A nanobody against a bacterial SRPBCC domain-containing protein

A site built largely of loops, with adjoining helices and strands, poses a mixed chemical problem. On this bacterial SRPBCC domain-containing protein, phenylalanine, methionine and proline offer nonpolar surface, while glycines expose polar backbone. A binder must cover the former without stranding the latter away from hydrogen-bond partners. All structures here are modeled, and every effect on binding is a prediction drawn from them, not a measurement.

Target sequence: MGNSSSTFEVRVTREFPVPVDSAYAAWTTPELLMQWWGPLGFTCPVANLDVRVGGVSLVAMRAPAQFGGGDMFNTWTYTLVDPPNRLEFEMRFTDANGEAISPADVGIPAGVPDTVPHVVTFASVGEGGSRLSVTEYGYTVEEARDGSQAGLDQCLDKLATLLGDGSTAAVDTRR

Starting nanobody (VHH) sequence: QVQLQESGGGLVQAGGSLRLSCAASGNISPNDNMGWYRQAPGKEREFVAAILVFGLKFYADSVKGRFTISRDNAKNTVYLQMNSLKPEDTAVYYCASGDGEYWGQGTQVTVSS

Structure prediction before any mutation:
């Protein structure tokens, strides 16, 4: 029932010195996503993307070996794809085959829902810049929301490093 | 530019409890990954417990059910509550941050029978 008024949202906004197409490509190109998805110390060994409405991407983040290691898989099932400005998808926790599991099965604390809706927007700012906003819904415990937001912030710090030393050439669509 | 300082070690009888603290200062996020490791004399350093940015917690098999890691983000401090201590838990305990880039000086825990 996601509307019990007890839910908390993740909301993060970042600006990057790259065009919107470059920021969008970082979310929709496997080779790029694999460079930044996952908080500090994590890597992203799997990004099998199918970015279309009804498409299902399979992504993984790998915990650092010193913390026990292991891969955490998610599926992203897209409900809206509006290049280069907007993605909406539902994230679920899964095994390596994309079969749904509960967040508890991978050690995620209580308050993270089985399905986490995401809205990602990309807007032009200034000359050649972009603004990315990510909103996540459905957290039922404030600490769980806070932890997830911190994790997303760390992913976006890595994205800022990737985009700050140059945009991808594949997304120069300025005319 | 992260400094870590462990405290709370000491001598305790088997079956007893201790709470270790790791105070972090410098350029550190309150949600950075933090871990506890230990090294007994003549042995390699081994993983004990970690708390990650999602609140995800990991424990070595040898301490599961006895040790609990927690975090107080307002104080930039991570704790290790050690219950039902055994002589084999005797070691210098270290905290570490990030990918093991920063380490504390260690605190001695000695469990006597």
């Amino acid at each position: 029932m996601g509307n019990s008024s007890s839910t908390f949202e993740v909301r993060v906004t970042r600006e990057f010195p790259v065009p919107v197409d470059s920021a969008y490509a970082a979310w929709t190109t496997p080779e790029l996503l694999m460079q930044w998805w996952g908080p500090l110390g994590f890597t992203c060994p799997v990004a099998n993307l199918d970015v279309r409405v009804g498409g299902v991407s399979l992504v993984a983040m790998r915990a650092p070996a010193q913390f026990g290691g292991g891969d955490m898989f998610n599926t992203w099932t897209y409900t809206l794809v509006d290049p280069p400005n907007r993605l909406e998808f539902e994230m679920r926790f899964t095994d390596a085959n994309g079969e749904a599991i509960s967040p508890a099965d991978v050690g995620i604390p209580a308050g993270v829902p089985d399905t986490v809706p995401h809205v990602v927007t990309f807007a032009s700012v200034g000359e050649g810049g972009s603004r990315l906003s990510v909103t996540e819904y459905g957290y039922t415990v404030e600490e769980a929301r806070d932890g997830s937001q911190a994790g997303l912030d760390q992913c976006l710090d890595k994205l800022a490093t990737l985009l700050g030393d140059g945009s991808t050439a594949a997304v120069d669509t300025r005319r | 530019q992260v400094q870590l300082q462990e405290s709370g070690g000491g001598l305790v009888q088997a079956g007893g409890s201790l709470r270790l603290s790791c105070a972090a200062s410098g350029n550190i996020s309150p949600n950075d990954n933090m871990g506890w490791y230990r090294q007994a004399p003549g042995k390699e350093r081994e993983f004990v417990a970690a708390i990650l940015v999602f609140g995800l917690k990991f424990y070595a098999d040898s301490v599961k059910g006895r040790f609990t890691i927690s975090r107080d983000n307002a104080k930039n401090t991570v704790y290790l509550q050690m219950n039902s201590l055994k002589p084999e838990d005797t070691a210098v305990y270290y905290c570490a941050s990030g990918d093991g880039e920063y380490w504390g000086q260690g605190t001695q825990v000695t469990v006597s029978s």

Residues are numbered sequentially along each chain, not by an antibody scheme. At the outset, binder Asn33, Phe47, Ala50, Leu52 and Phe58 gather around target Phe67, while binder Tyr37, Gly98 and Asp99 hydrogen-bond to target Gln66. Each mutant is made from, and compared with, the best design so far, called the incumbent.

As far as predicted binding goes, Lys57Thr in CDR2 is beneficial. The lysine has no lasting contact with the target, and the threonine only grazes target Gly107. A short, branched side chain may sit more easily beside this loop than a long, charged one, but so light a contact does not explain the gain. The mutant becomes the incumbent.

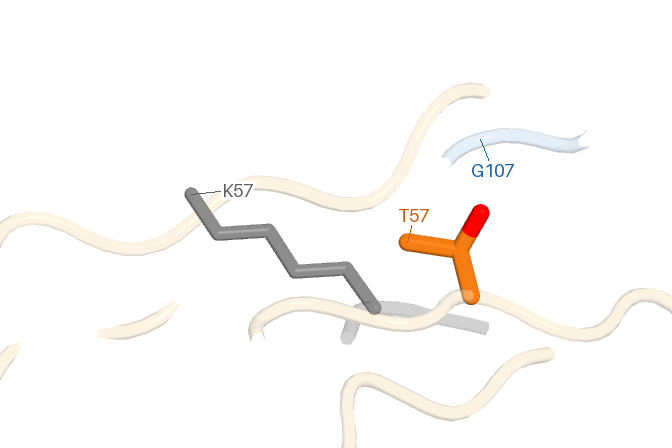
Lys57Thr beside target Gly107, with the old side chain gray, the new one orange and the target blue. Only one of the repeated predictions is pictured each time, with dashes for its possible hydrogen bonds; a bond that most other predictions lack is treated as absent in the text.

Should Asp99Tyr be adopted in CDR3, the target is expected to be held about equally tightly. Both residues hydrogen-bond through their backbone to target Gln66. The tyrosine also lies against target Leu40, Gly41 and Pro64 and bonds to the backbone of the first two. These additions may only repay the cost of displacing water, and Asp99 is retained.

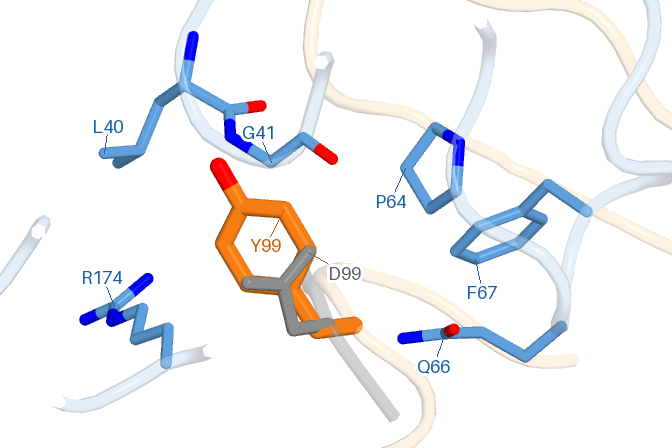
Asp99Tyr with target Leu40, Gly41, Pro64 and Gln66.

Gly35Pro in CDR1 and Gly55Lys in CDR2, when placed together in the incumbent, shift predicted binding very unfavorably. Binder Gly35 originally brushes target Phe67, and binder Gly55 brushes target Gly107 and Pro109. The mutant cannot be placed reliably on the target. Proline might distort the backbone, or lysine might bring charge against nonpolar surface, but their effects cannot be separated. Neither is kept.

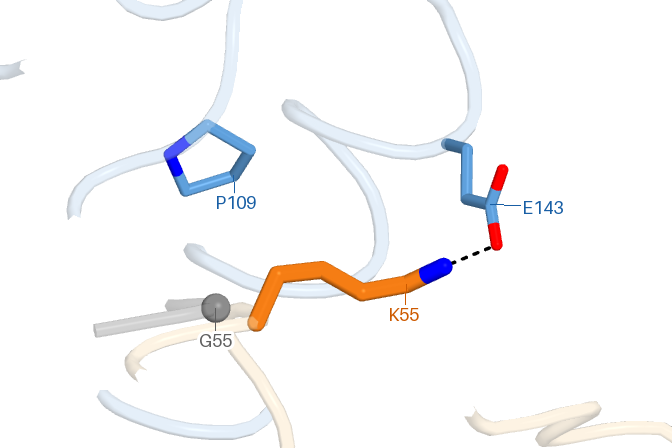
Gly55Lys with target Pro109 and Glu143.

The Gly55Ile variant is predicted to be a far stronger binder than the incumbent. Where glycine hardly reaches the target, isoleucine rests on target Pro109 and the helical Ser148, plausibly filling space between loop and helix. The binder also shifts: its Phe54 leaves target Pro39 and meets target Pro109, Glu143 and Ala144, while its Asn31 and Val53 lose their packing against target Ala150 and Gly151, respectively. Some of the gain may come from this new seating. Ile55 is carried forward.

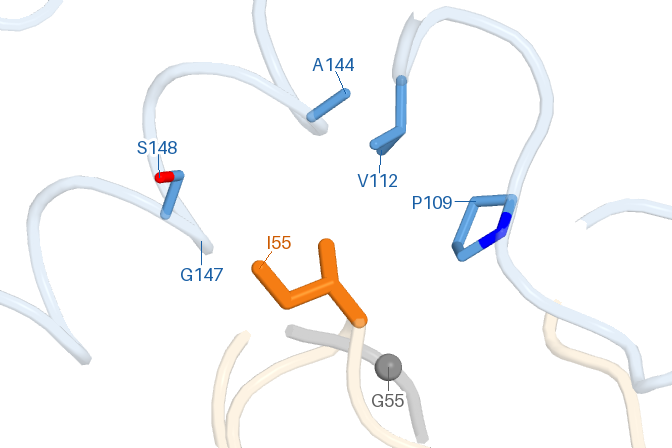
Gly55Ile with target Pro109, Ala144, Gly147 and Ser148.

With Tyr59Ile in CDR2, the modeled binder holds the target less firmly. Tyrosine lies against target Val106 and hydrogen-bonds to its backbone, whereas isoleucine, shorter and without a hydroxyl, makes no persistent contact. Binder Phe54 also parts from target Ala144. Hydrophobicity alone seems insufficient here, and Tyr59 stays.

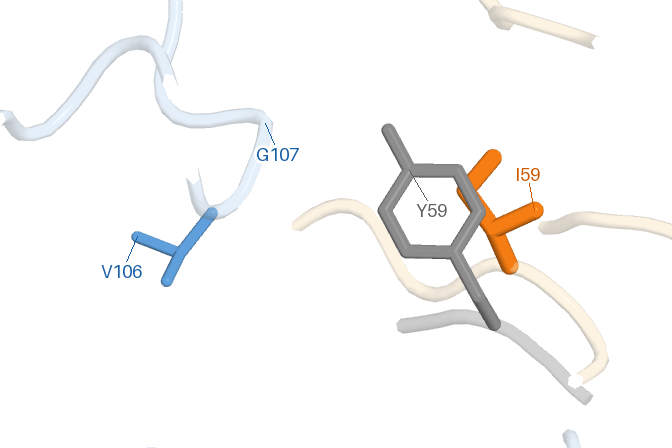
Tyr59Ile with target Val106 and Gly107.

With Asn31Ala in CDR1 and Gly100Leu in CDR3, computed binding comes out stronger than for the incumbent. The asparagine only skims target Asp146, Gly147 and Ala150, and alanine gives up even that. Leucine covers target Gln66 and Phe67, where glycine has no stable contact, although binder Phe54 loses its packing against target Pro109, Glu143 and Ala144. Further burial of target Phe67 is a reasonable explanation, but neither substitution is tested alone. Both enter the incumbent.

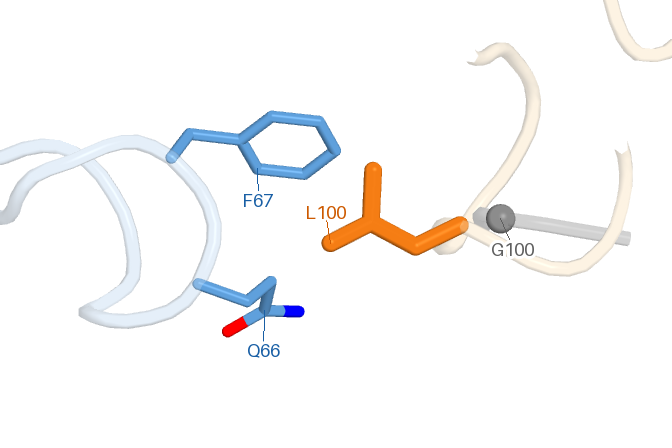
Gly100Leu with target Gln66 and Phe67.

For predicted binding, Phe58Trp in CDR2 is severely detrimental. In the incumbent, the phenylalanine nestles among target Phe42, Ala63, Gly70, Asp71 and Met72. Tryptophan keeps most of these neighbors and adds hydrogen bonds to the backbone of target Phe67 and Gly69. Despite some gains elsewhere, binder Ile51 loses target Pro109, and binder Val53 loses target Pro39 and Ala150. The larger ring probably fits only at the expense of the surrounding interface, and it is rejected.

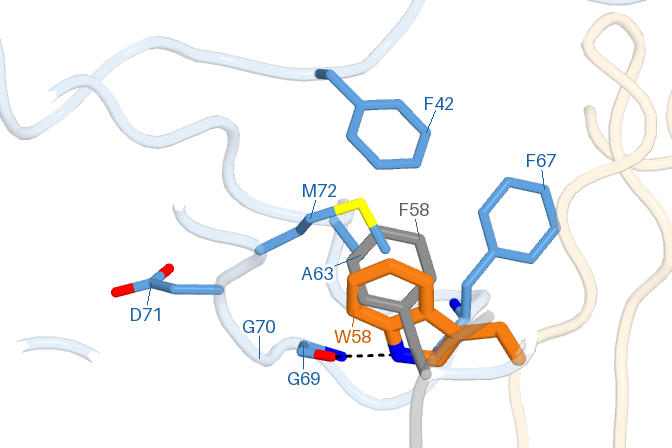
Phe58Trp with target Phe42, Ala63, Phe67, Gly69 and Met72.

Should Phe58His in CDR2 and Leu100Arg in CDR3 be adopted, the target is expected to be held far more weakly. The incumbent's phenylalanine occupies the hollow by target Phe42 and Met72, and its leucine covers target Gln66 and Phe67. No dependable arrangement emerges for the mutant. Making both side chains polar would plausibly raise the cost of burying them, though the share of each is unknown. The pair is discarded.

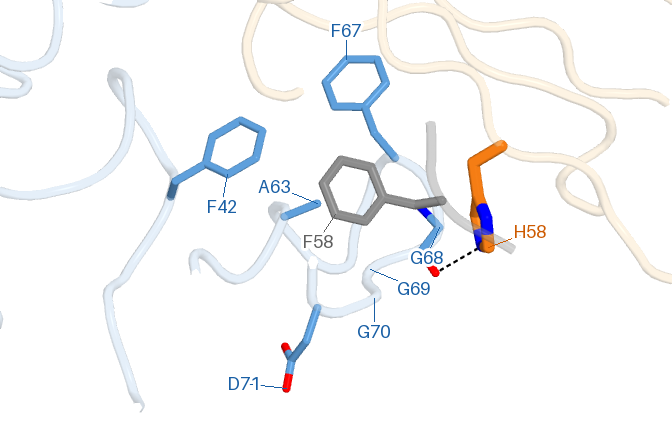
Phe58His with target Phe42, Ala63, Phe67, Gly70 and Asp71.

Thr57Ser, when placed in the incumbent's CDR2, shifts predicted binding sharply for the worse. By this stage the threonine hydrogen-bonds to the backbone of target Val106 and fits against target Gly107 and Ile108. Serine confines its bonding and packing to target Gly107. Binder Ile51, Leu56 and Phe58 also lose target Pro109, Pro39 and Asp71, respectively. Threonine's methyl group appears both to pack and to orient the hydroxyl, and Thr57 remains.

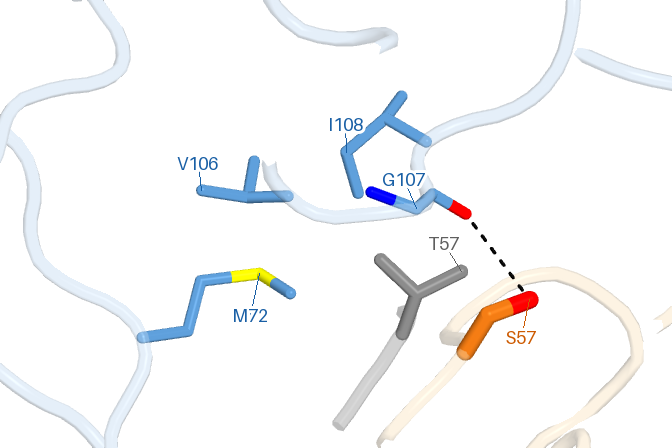
Thr57Ser with target Met72, Val106, Gly107 and Ile108.

The Phe58Ile variant is modeled as a much weaker binder than the incumbent. Isoleucine only grazes target Ala63, Phe67 and Gly69, abandoning the ring's contacts with target Phe42 and Met72. The binder shifts, gaining a backbone hydrogen bond between its Thr57 and target Gly107 but losing packing at its Ile51, Ile55 and Leu56. Since the larger tryptophan also fares badly, this hollow seems to select for size and shape. Phe58 is kept.

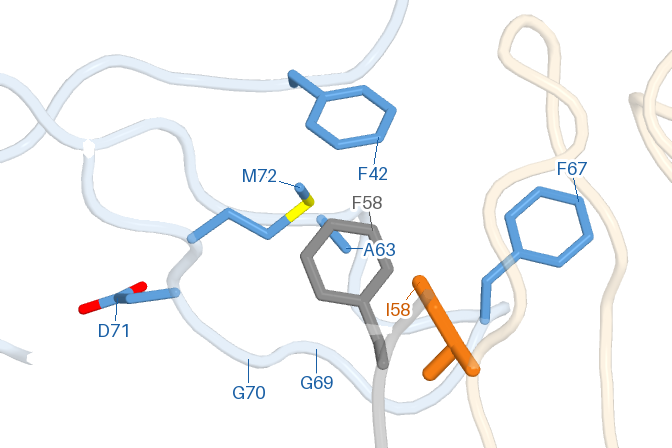
Phe58Ile with target Phe42, Ala63, Phe67, Gly69 and Met72.

With Gly98Val in CDR3, the binder is predicted to hold the target far less firmly. Glycine only brushes target Phe67, while valine presses against it and makes a backbone hydrogen bond to target Gln66. Yet binder Ile51, Ile55 and Leu56 lose target Pro109, Ser148 and Pro39, respectively. Bulk at this position may pry CDR2 from its seat, and the glycine stays.

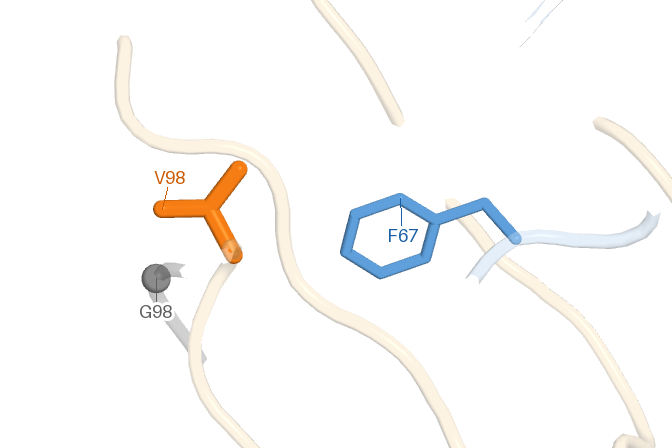
Gly98Val beside target Phe67, with the old binder laid onto the new pose.

With Ala50Met in CDR2, computed binding comes out far weaker than for the incumbent. Alanine's methyl group lies just within reach of target Phe67. The mutant yields no trustworthy complex, so contacts cannot explain the loss, though methionine may crowd the space that the target's ring needs. Ala50 is retained.

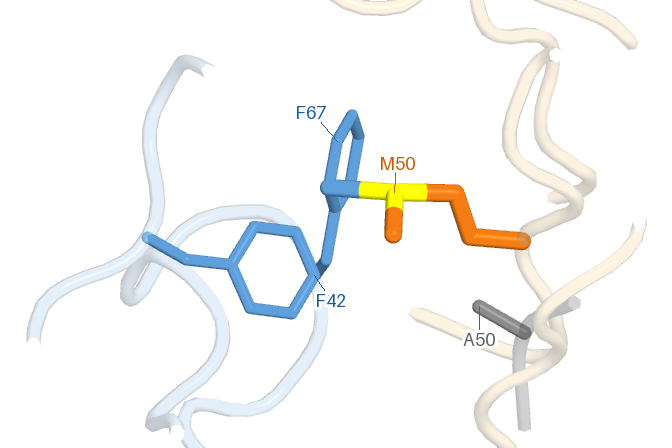
Ala50Met with target Phe42 and Phe67.

As far as modeled binding goes, Leu52Tyr in CDR2 is strongly detrimental. Leucine sits against target Phe42 and Phe67. Tyrosine keeps both, reaches target Pro39, and hydrogen-bonds to target Gln154 and the backbone of target Leu40. Other contacts appear too, but binder Ile51, Val53 and Thr57 lose target Pro109, Pro39 and Ile108, respectively. The new bonds apparently fail to repay the disturbed packing, and the incumbent stands.

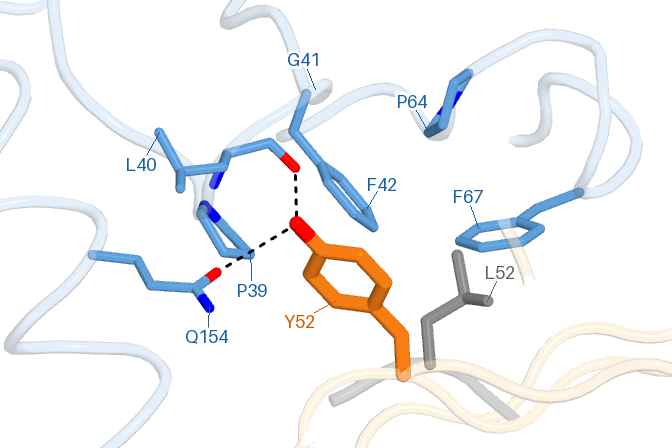
Leu52Tyr with target Pro39, Leu40, Phe42, Phe67 and Gln154.

Should Asn33Leu in CDR1 and Thr57Ser in CDR2 be adopted, the predicted hold on the target is much weaker. Leucine extends asparagine's contact with target Phe67 to target Phe42 and Pro64. Serine loses threonine's hydrogen bond and merely skims target Val106 and Gly107. The binder shifts, and its Ile51, Leu52 and Val53 shed contacts. Thr57Ser is very damaging alone, so the leucine's own effect is uncertain, beyond its failure to rescue the serine. Neither is kept.

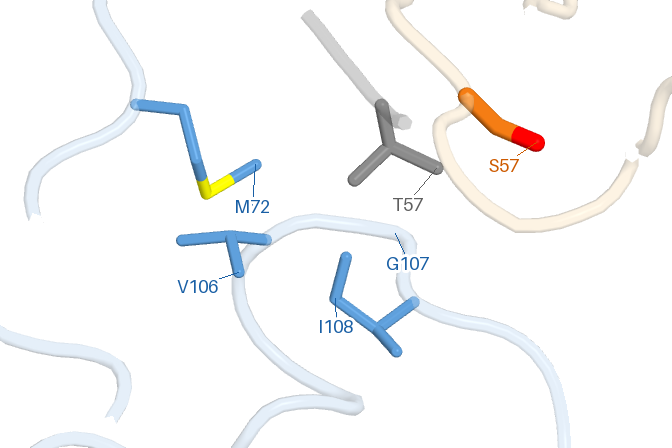
Thr57Ser in the double mutant, with target Met72, Val106, Gly107 and Ile108.

Gly98Leu, when placed in the incumbent's CDR3, shifts predicted binding very unfavorably. Leucine turns glycine's glancing contact with target Phe67 into close packing, but binder Ile51, Leu56 and Thr57 lose target Pro109, Pro39 and Ile108, respectively. As with valine, a local gain seems to be paid for in CDR2. Gly98 remains.

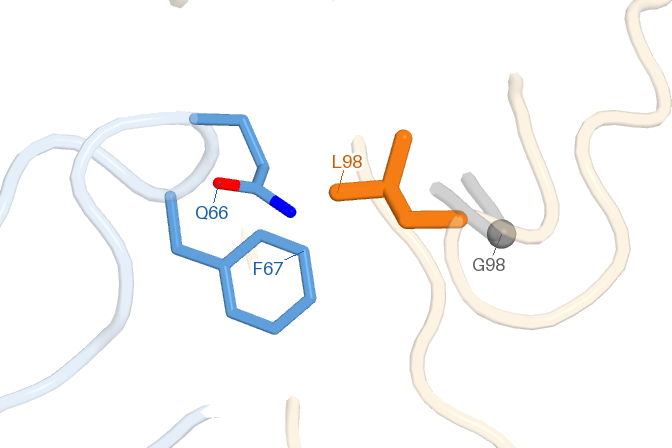
Gly98Leu with target Gln66 and Phe67.

The best design overall carries Asn31Ala, Gly55Ile, Lys57Thr and Gly100Leu. It is predicted to bind far better than the starting nanobody, and its interface is modeled with confidence.

Final sequence: QVQLQESGGGLVQAGGSLRLSCAASGNISPADNMGWYRQAPGKEREFVAAILVFILTFYADSVKGRFTISRDNAKNTVYLQMNSLKPEDTAVYYCASGDLEYWGQGTQVTVSS

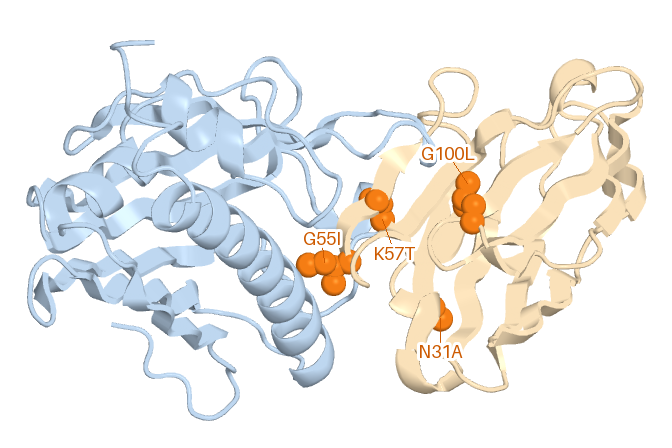
The final complex, with the target pale blue, the binder pale orange and side chains that differ from the start as orange spheres.

The predictions favor a binder whose CDR2 carries most of the interface. Its nonpolar side chains need a close fit: Leu52 against target Phe42 and Phe67, Ile55 between target Pro109 and Ser148, and Phe58 in the hollow by target Phe42, Ala63 and Met72. Binder Thr57 and Tyr59 combine packing with hydrogen bonds to the backbone of target Val106. Around target Phe67, the models favor small residues at binder positions 50 and 98, and leucine at 100, whose benefit is seen only together with Ala31.

The predictions argue against resizing binder Phe58, trimming Thr57, replacing Tyr59 with isoleucine, or adding bulk at binder positions 50, 52 and 98. On this target, new contacts at one residue are a poor guide to predicted binding unless the fit of CDR2 as a whole is weighed with them.